# Designing a minibinder against a Spo0A domain protein

The target is a sporulation initiation factor Spo0A C-terminal domain-containing protein from Bacillota.

Target sequence: MGSRRAVAVEYLLSLGFKPGNSGFYYLSDLITMRLSGEEIAPLSTCGYPKVGRKYKKSAATVDKSIQNAISGAWMRGDIDTLYLQFGNTVSSDRGKPGNLQFVFQACENLRCSRISGSGNEK

Starting binder: MSLRERAEKSGRLRAREKFLREALKPDEPATPTVTDFETGERAAITFRKAPDGDVTFTVEEIPQ

Modelled complex:
């Protein structure tokens, strides 16, 4: 749990997330839970309540906080890096991924790095 | 084509501009970066929202 969470934290930081944002910690937990095999979908009835119980926040608050965290990363992060790693989750009309799409893609990106043993794609 | 020119013509930049028109607040500029993965060249792109709601950007190459 701790080492997986530390990996998720460092990954999110590399994308432009700020540690002072509560949504950053909620995302770190959701990513960690999914990488550990724990079910998180659907977010509204599964992942958000699980995170909300830990932090004493409503599912709606968790949802909004995560939306805000992703928006912040999309304002600050490297455009080419975000496109390379999340481009399939972003339409031209929305400009950023949805919360579940982001978590699933982040897990896939981390899983591919761990499985290959070669690190992130160059 | 220079990194600045590629950033300006990129469809990715256009999609980011659409997002920023909705999200950016006046007097709160956003400065994402761009990276050419082949050369390592980087630039900072500062997006600003004017009081009339128009969003513009400037490009500064990052020395390295």
């Amino acid at each position: 749990m701790g080492s997986r969470r530390a990996v998720a934290v460092e990954y999110l930081l590399s994308l432009g997330f700020k540690p002072g944002n509560s949504g950053f910690y909620y995302l770190s937990d959701l990513i960690t839970m999914r990488l550990s095999g724990e079910e998180i979908a659907p977010l509204s009835t599964c992942g958000y309540p699980k995170v909300g119980r830990k932090y004493k926040k409503s599912a709606a608050t968790v949802d909004k906080s995560i939306q805000n965290a992703i928006s912040g990363a999309w304002m600050r992060g490297d455009i080419d890096t975000l496109y390379l790693q999340f481009g399939n989750t972003v339409s031209s009309d929305r400009g950023k991924p949805g919360n579940l799409q982001f978590v699933f893609q982040a897990c896939e990106n981390l899983r591919c790095s761990r499985i290959s043993g070669s690190g992130n794609e160059k | 084509m220079s990194l600045r020119e590629r950033a300006e013509k990129s469809g990715r930049l256009r999609a980011r501009e659409k997002f920023l028109r909705e999200a950016l607040k006046p007097d709160e500029p956003a400065t994402p970066t761009v990276t050419d993965f082949e050369t390592g060249e980087r630039a900072a792109i500062t997006f600003r929202k004017a009081p009339d709601g128009d969003v513009t950007f400037t490009v500064e190459e990052i020395p390295q």

All structures and binding changes here come from a model's predictions of the interface, and none is measured.

## The loops around the first strand

With L13Q, A15K and F37P, the binder is predicted to hold the target far more loosely. Originally, Leu13 grazes the target's Ile79, Ala15 grazes its Ser92 and Gly95, and Phe37 rests against its Asp80 and Leu84. The mutant has no reliable placement, so no single change can be blamed, and all are dropped.

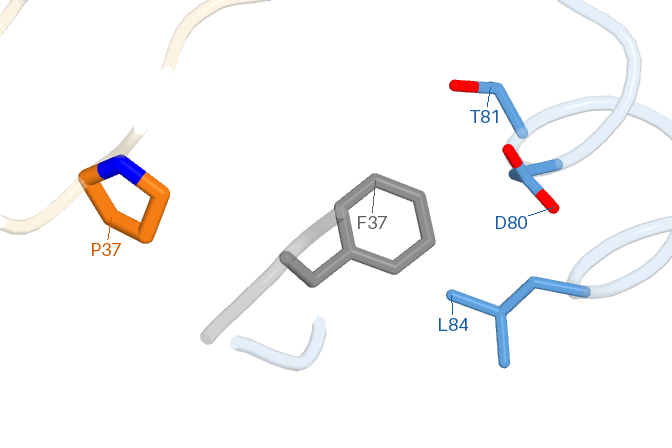
F37P beside the target's Asp80, Thr81 and Leu84, with the old side chain gray, the new one orange and target residues blue. Here and below, any dashes link polar atoms that lie close in one sampled model; the description keeps to bonds found in a majority of the models.

Should the binder carry P32I, its predicted affinity falls sharply. Pro32 lies against the target's Met75 and Ile79, whereas the isoleucine mutant cannot be positioned with confidence. Both residues are nonpolar, so proline's ring shape or backbone restraint probably matters. Pro32 stays.

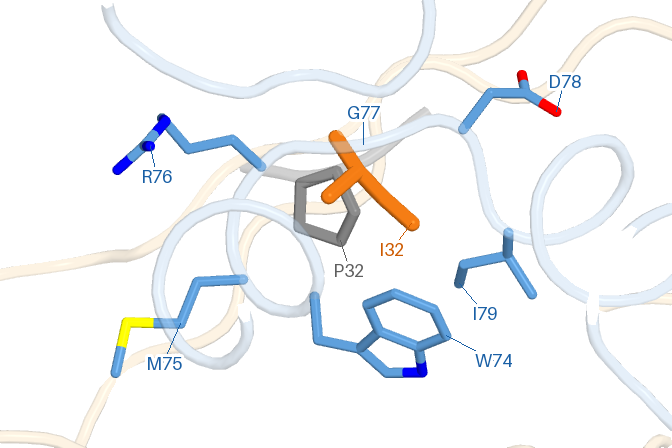
P32I near the target's Met75, Asp78 and Ile79.

## The first helix

For S10I, the prediction is enhanced binding. Ser10 has no lasting contact, while Ile10 brushes the target's Ile79, a suitably hydrophobic partner. The helix also exchanges contacts: Arg6 replaces Arg12 in a salt bridge to the target's Asp80, and Arg14 replaces Arg16 in a hydrogen bond to the target's Trp74 backbone. Arg14 additionally meets the target's Ile79, and Arg12 leaves its Tyr83. This becomes the best design so far.

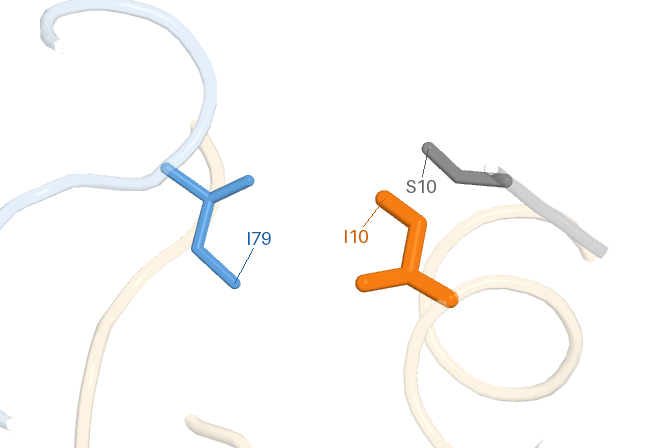
S10I beside the target's Ile79.

Adding E8L is likely an improvement in binding. Neither Glu8 nor Leu8 steadily touches the target, but the binder's Ile10 now settles against the target's Ile79. The benefit seems indirect, perhaps through how the helix sits. E8L is carried forward with S10I.

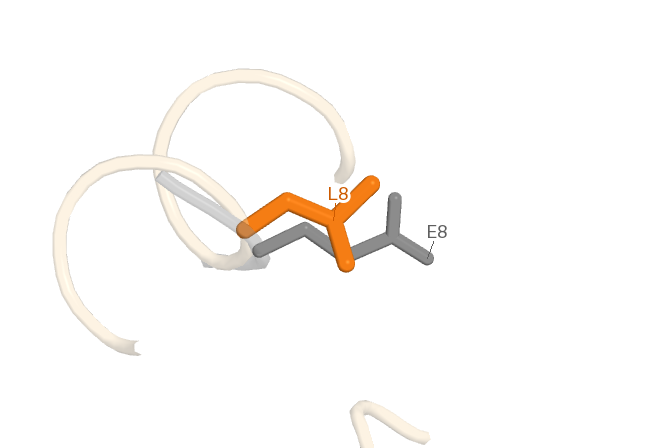
E8L, with no target residue close enough to draw.

## The Met75 patch and the binder's strands

Together, A23V, A30L and F37V have a strongly unfavorable predicted effect on binding. Ala23 and Ala30 both touch the target's Met75, and Phe37 touches its Asp80. The mutant yields no dependable complex. Larger side chains might crowd the methionine, but losing the aromatic ring could also contribute. None is kept.

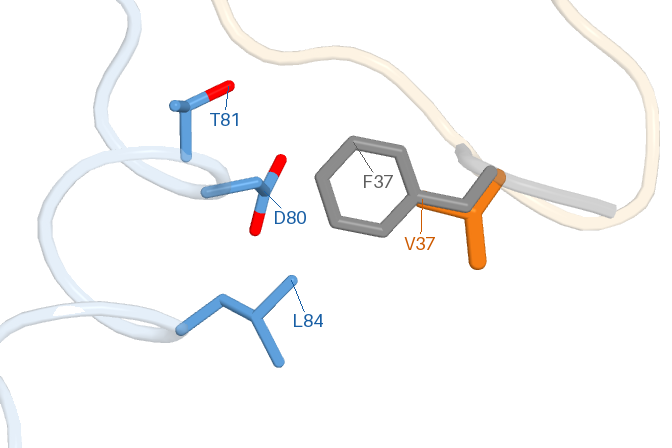
F37V near the target's Asp80, Thr81 and Leu84.

Modelling D54T suggests essentially unchanged binding. This position in the binder's third strand has no steady target contact with either side chain, so the best design so far stands.

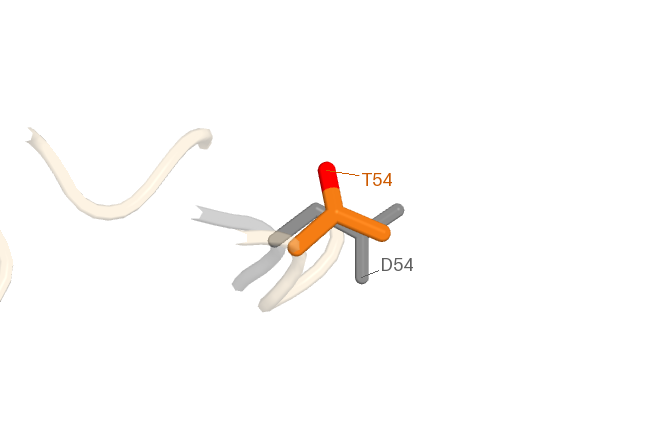
D54T, with no target residue in drawing range.

With L20D, A30I and V34Q, the binder is expected to bind much more loosely. Leu20 and Ala30 contact the target's Met75, and Val34 contacts its Ile79. The mutant's placement is uncertain. Putting a charge and a polar amide against these hydrophobic partners is plausibly costly, although the changes cannot be separated. All are discarded.

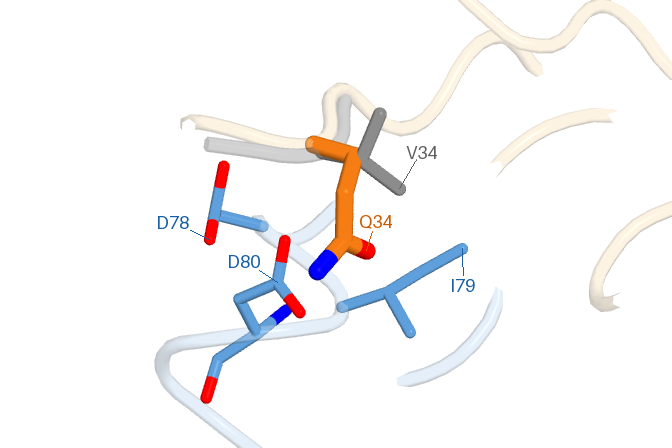
V34Q near the target's Asp78, Ile79 and Asp80.

## Around the target's Gly95 loop

Should the binder carry E17L, its computed affinity falls. Glu17, in the loop between the helices, lies against the target's Gly95, and Leu17 loses that contact here. The first helix also reverts toward its starting arrangement: Arg12 and Arg16 regain target contacts while Arg6, Ile10 and Arg14 lose theirs, which may explain the decline. This mutant is set aside.

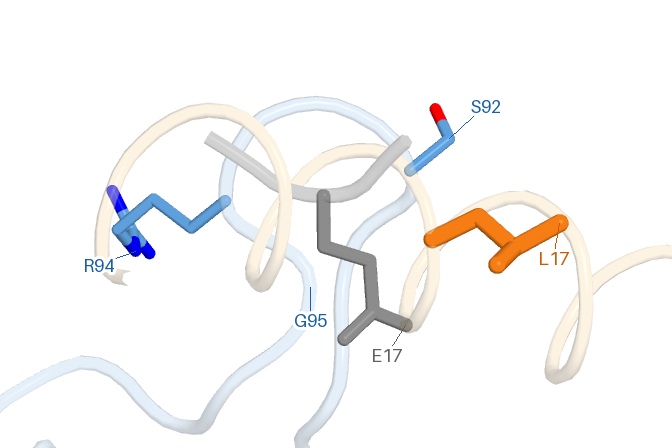
E17L near the target's Ser92, Arg94 and Gly95.

For F19W, the prediction is little difference in binding. Phe19, in the second helix, nestles among the target's Ser71, Trp74, Gly95 and Lys96. Tryptophan trades Gly95 for Met75 in that set and hydrogen-bonds to the target's Arg94 backbone. Elsewhere, Thr33 gains a backbone bond to the target's Gly77, and Glu17 loses its contact. The gains and losses apparently cancel, and Phe19 remains.

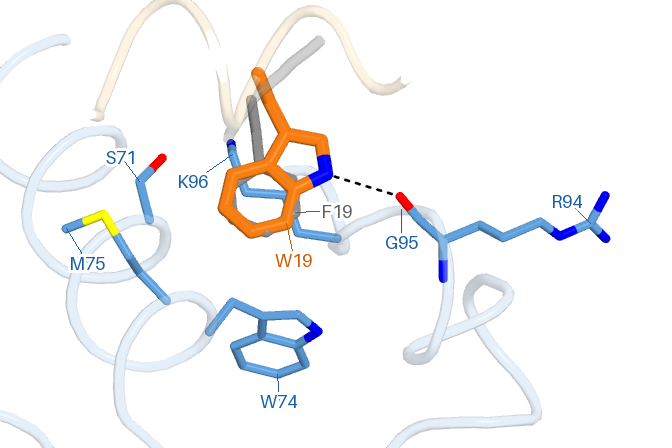
F19W among the target's Ser71, Trp74, Met75, Arg94, Gly95 and Lys96.

The combination E17D, F19Y and A30I is likely a major setback for binding. It alters the binder's contacts with the target's Gly95, Trp74 region and Met75 at once, and no trustworthy complex emerges. Every mutant enlarging Ala30 has fared this way, suggesting limited room there, but each carries other changes too. These are not retained.

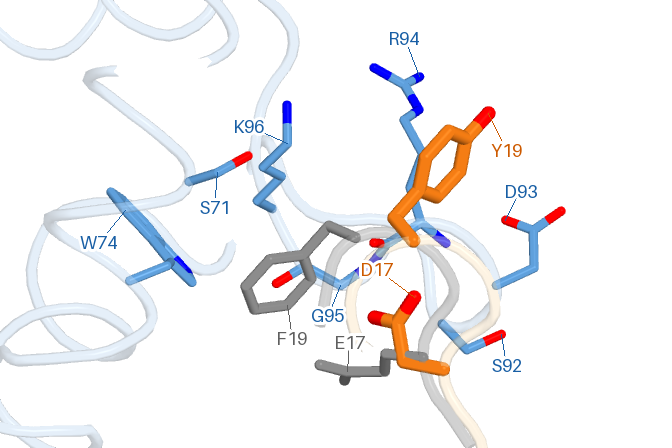
F19Y and E17D near the target's Ser71, Trp74, Gly95 and Lys96.

Together, A15L, E17L and D54T have a favorable predicted effect on binding. Positions 15 and 54 make no steady target contact before or after. This time Leu17 keeps the contact with the target's Gly95, and the binder's Leu24 gains one with the target's Met75. Since E17L alone is unfavorable and D54T alone neutral, A15L or an interplay among the changes may be responsible, but A15L is never tested alone. All three join the best design so far.

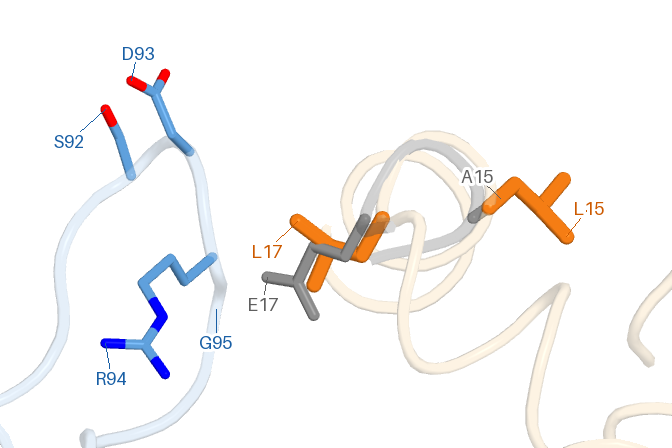
E17L and A15L near the target's Ser92, Asp93, Arg94 and Gly95.

## Contacts with the target's Met75, Ile79 and Asp80

Modelling V34T suggests far poorer binding. Val34, in the first strand, presses against the target's Ile79. The similarly sized threonine instead hydrogen-bonds to the target's Asp80 and, through the backbone, its Asp78. The binder's Arg6, Ile10 and Arg14 also lose contacts, while Lys9 and Arg12 form salt bridges to the target's Asp80. New polar bonds seemingly cannot replace the hydrophobic packing, so valine stays.

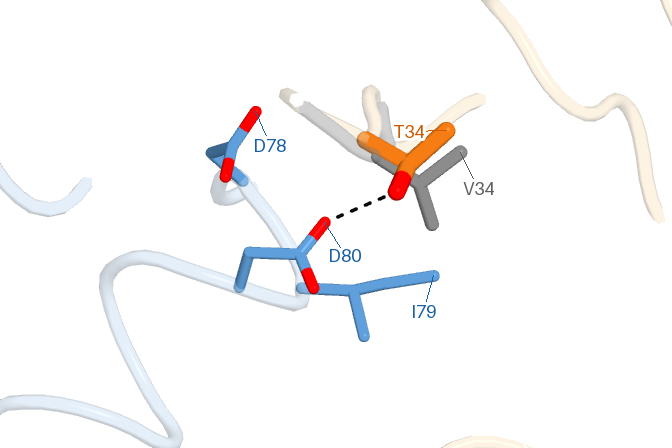
V34T beside the target's Asp78, Ile79 and Asp80.

With F37T, the binder is predicted to bind more loosely. Phe37 leans on the target's Asp80, whereas Thr37 has no lasting contact, probably because it is too short to cover that surface. Phenylalanine is kept.

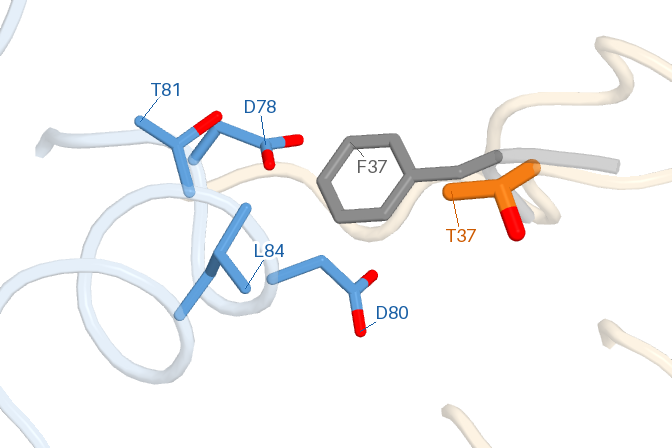
F37T near the target's Asp78, Asp80, Thr81 and Leu84.

Should the binder carry A23P, its expected affinity drops steeply. Ala23 touches the target's Met75, but Pro23 does not, and the binder shifts. Leu24 and Ala30 lose that methionine too, and Phe19 loses the target's Ser71. Proline lacks the backbone hydrogen a helix uses for bonding, so it may distort the second helix. Ala23 remains.

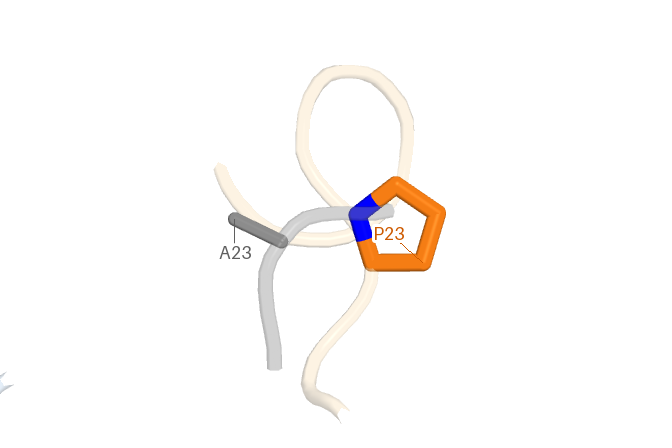
A23P, with no target residue near enough to show.

For R6Y, T33K and T35R together, the prediction is greatly reduced binding. Tyr6 replaces Arg6's salt bridge to the target's Asp80 with a hydrogen bond. Lys33 and Arg35 preserve the backbone bonds to the target's Ile79 and Asp80 but lose both threonines' hydrogen bonds to its Asp78. The binder's Ile10 also leaves the target's Ile79. Positive charge near aspartates apparently does not compensate, though each change's share is unknown. None is carried forward.

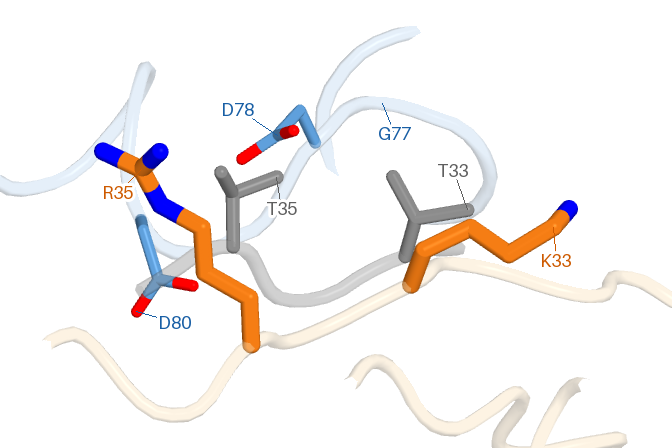
T33K and T35R beside the target's Gly77, Asp78 and Asp80.

I10Q is likely a large setback for binding. Ile10 rests on the target's Ile79, while Gln10 only grazes its Asp80. Both serine and glutamine trail isoleucine here, which suggests the position needs hydrophobic bulk. Ile10 stays.

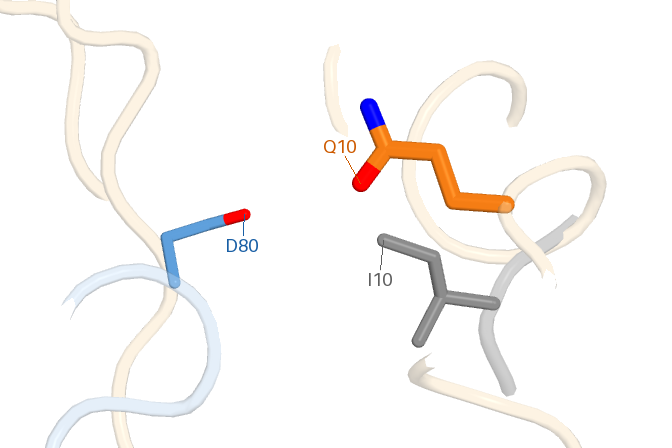
I10Q near the target's Asp80.

## The whole interface

The best design overall carries E8L, S10I, A15L, E17L and D54T. Its interface is modelled with confidence, and it is predicted to bind far better than the starting binder.

Final binder: MSLRERALKIGRLRLRLKFLREALKPDEPATPTVTDFETGERAAITFRKAPDGTVTFTVEEIPQ

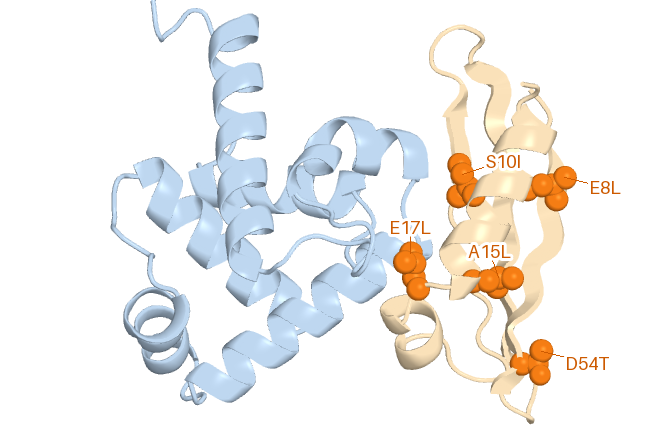
The final complex, with the target pale blue, the binder pale orange and side chains that differ from the start as orange spheres.

The predictions favor nonpolar cover for the target's Met75 and Ile79. The binder's Ile10 and Val34 meet Ile79, its Leu20, Ala23, Leu24 and Ala30 surround Met75, and its Pro32 spans both. Binder position 19 accepts phenylalanine or tryptophan beside the target's Trp74, and position 37 prefers phenylalanine to threonine against the target's Asp80.

The favored polar contacts are specific. The binder's Thr33 and Thr35 hydrogen-bond to the target's Asp78 while securing the strand through backbone bonds. Its Arg6 pairs with the target's Asp80, and its Arg14 reaches the target's Trp74 backbone. Leucine at binder position 8 appears to help indirectly, while leucines at 15 and 17 are supported only together, alongside Thr54.

The predictions argue against polar side chains at binder positions 10 and 34, proline at 23 and isoleucine at 32. More tentatively, they also disfavor enlarging the binder's Ala30 or replacing its threonines at 33 and 35 with long basic residues.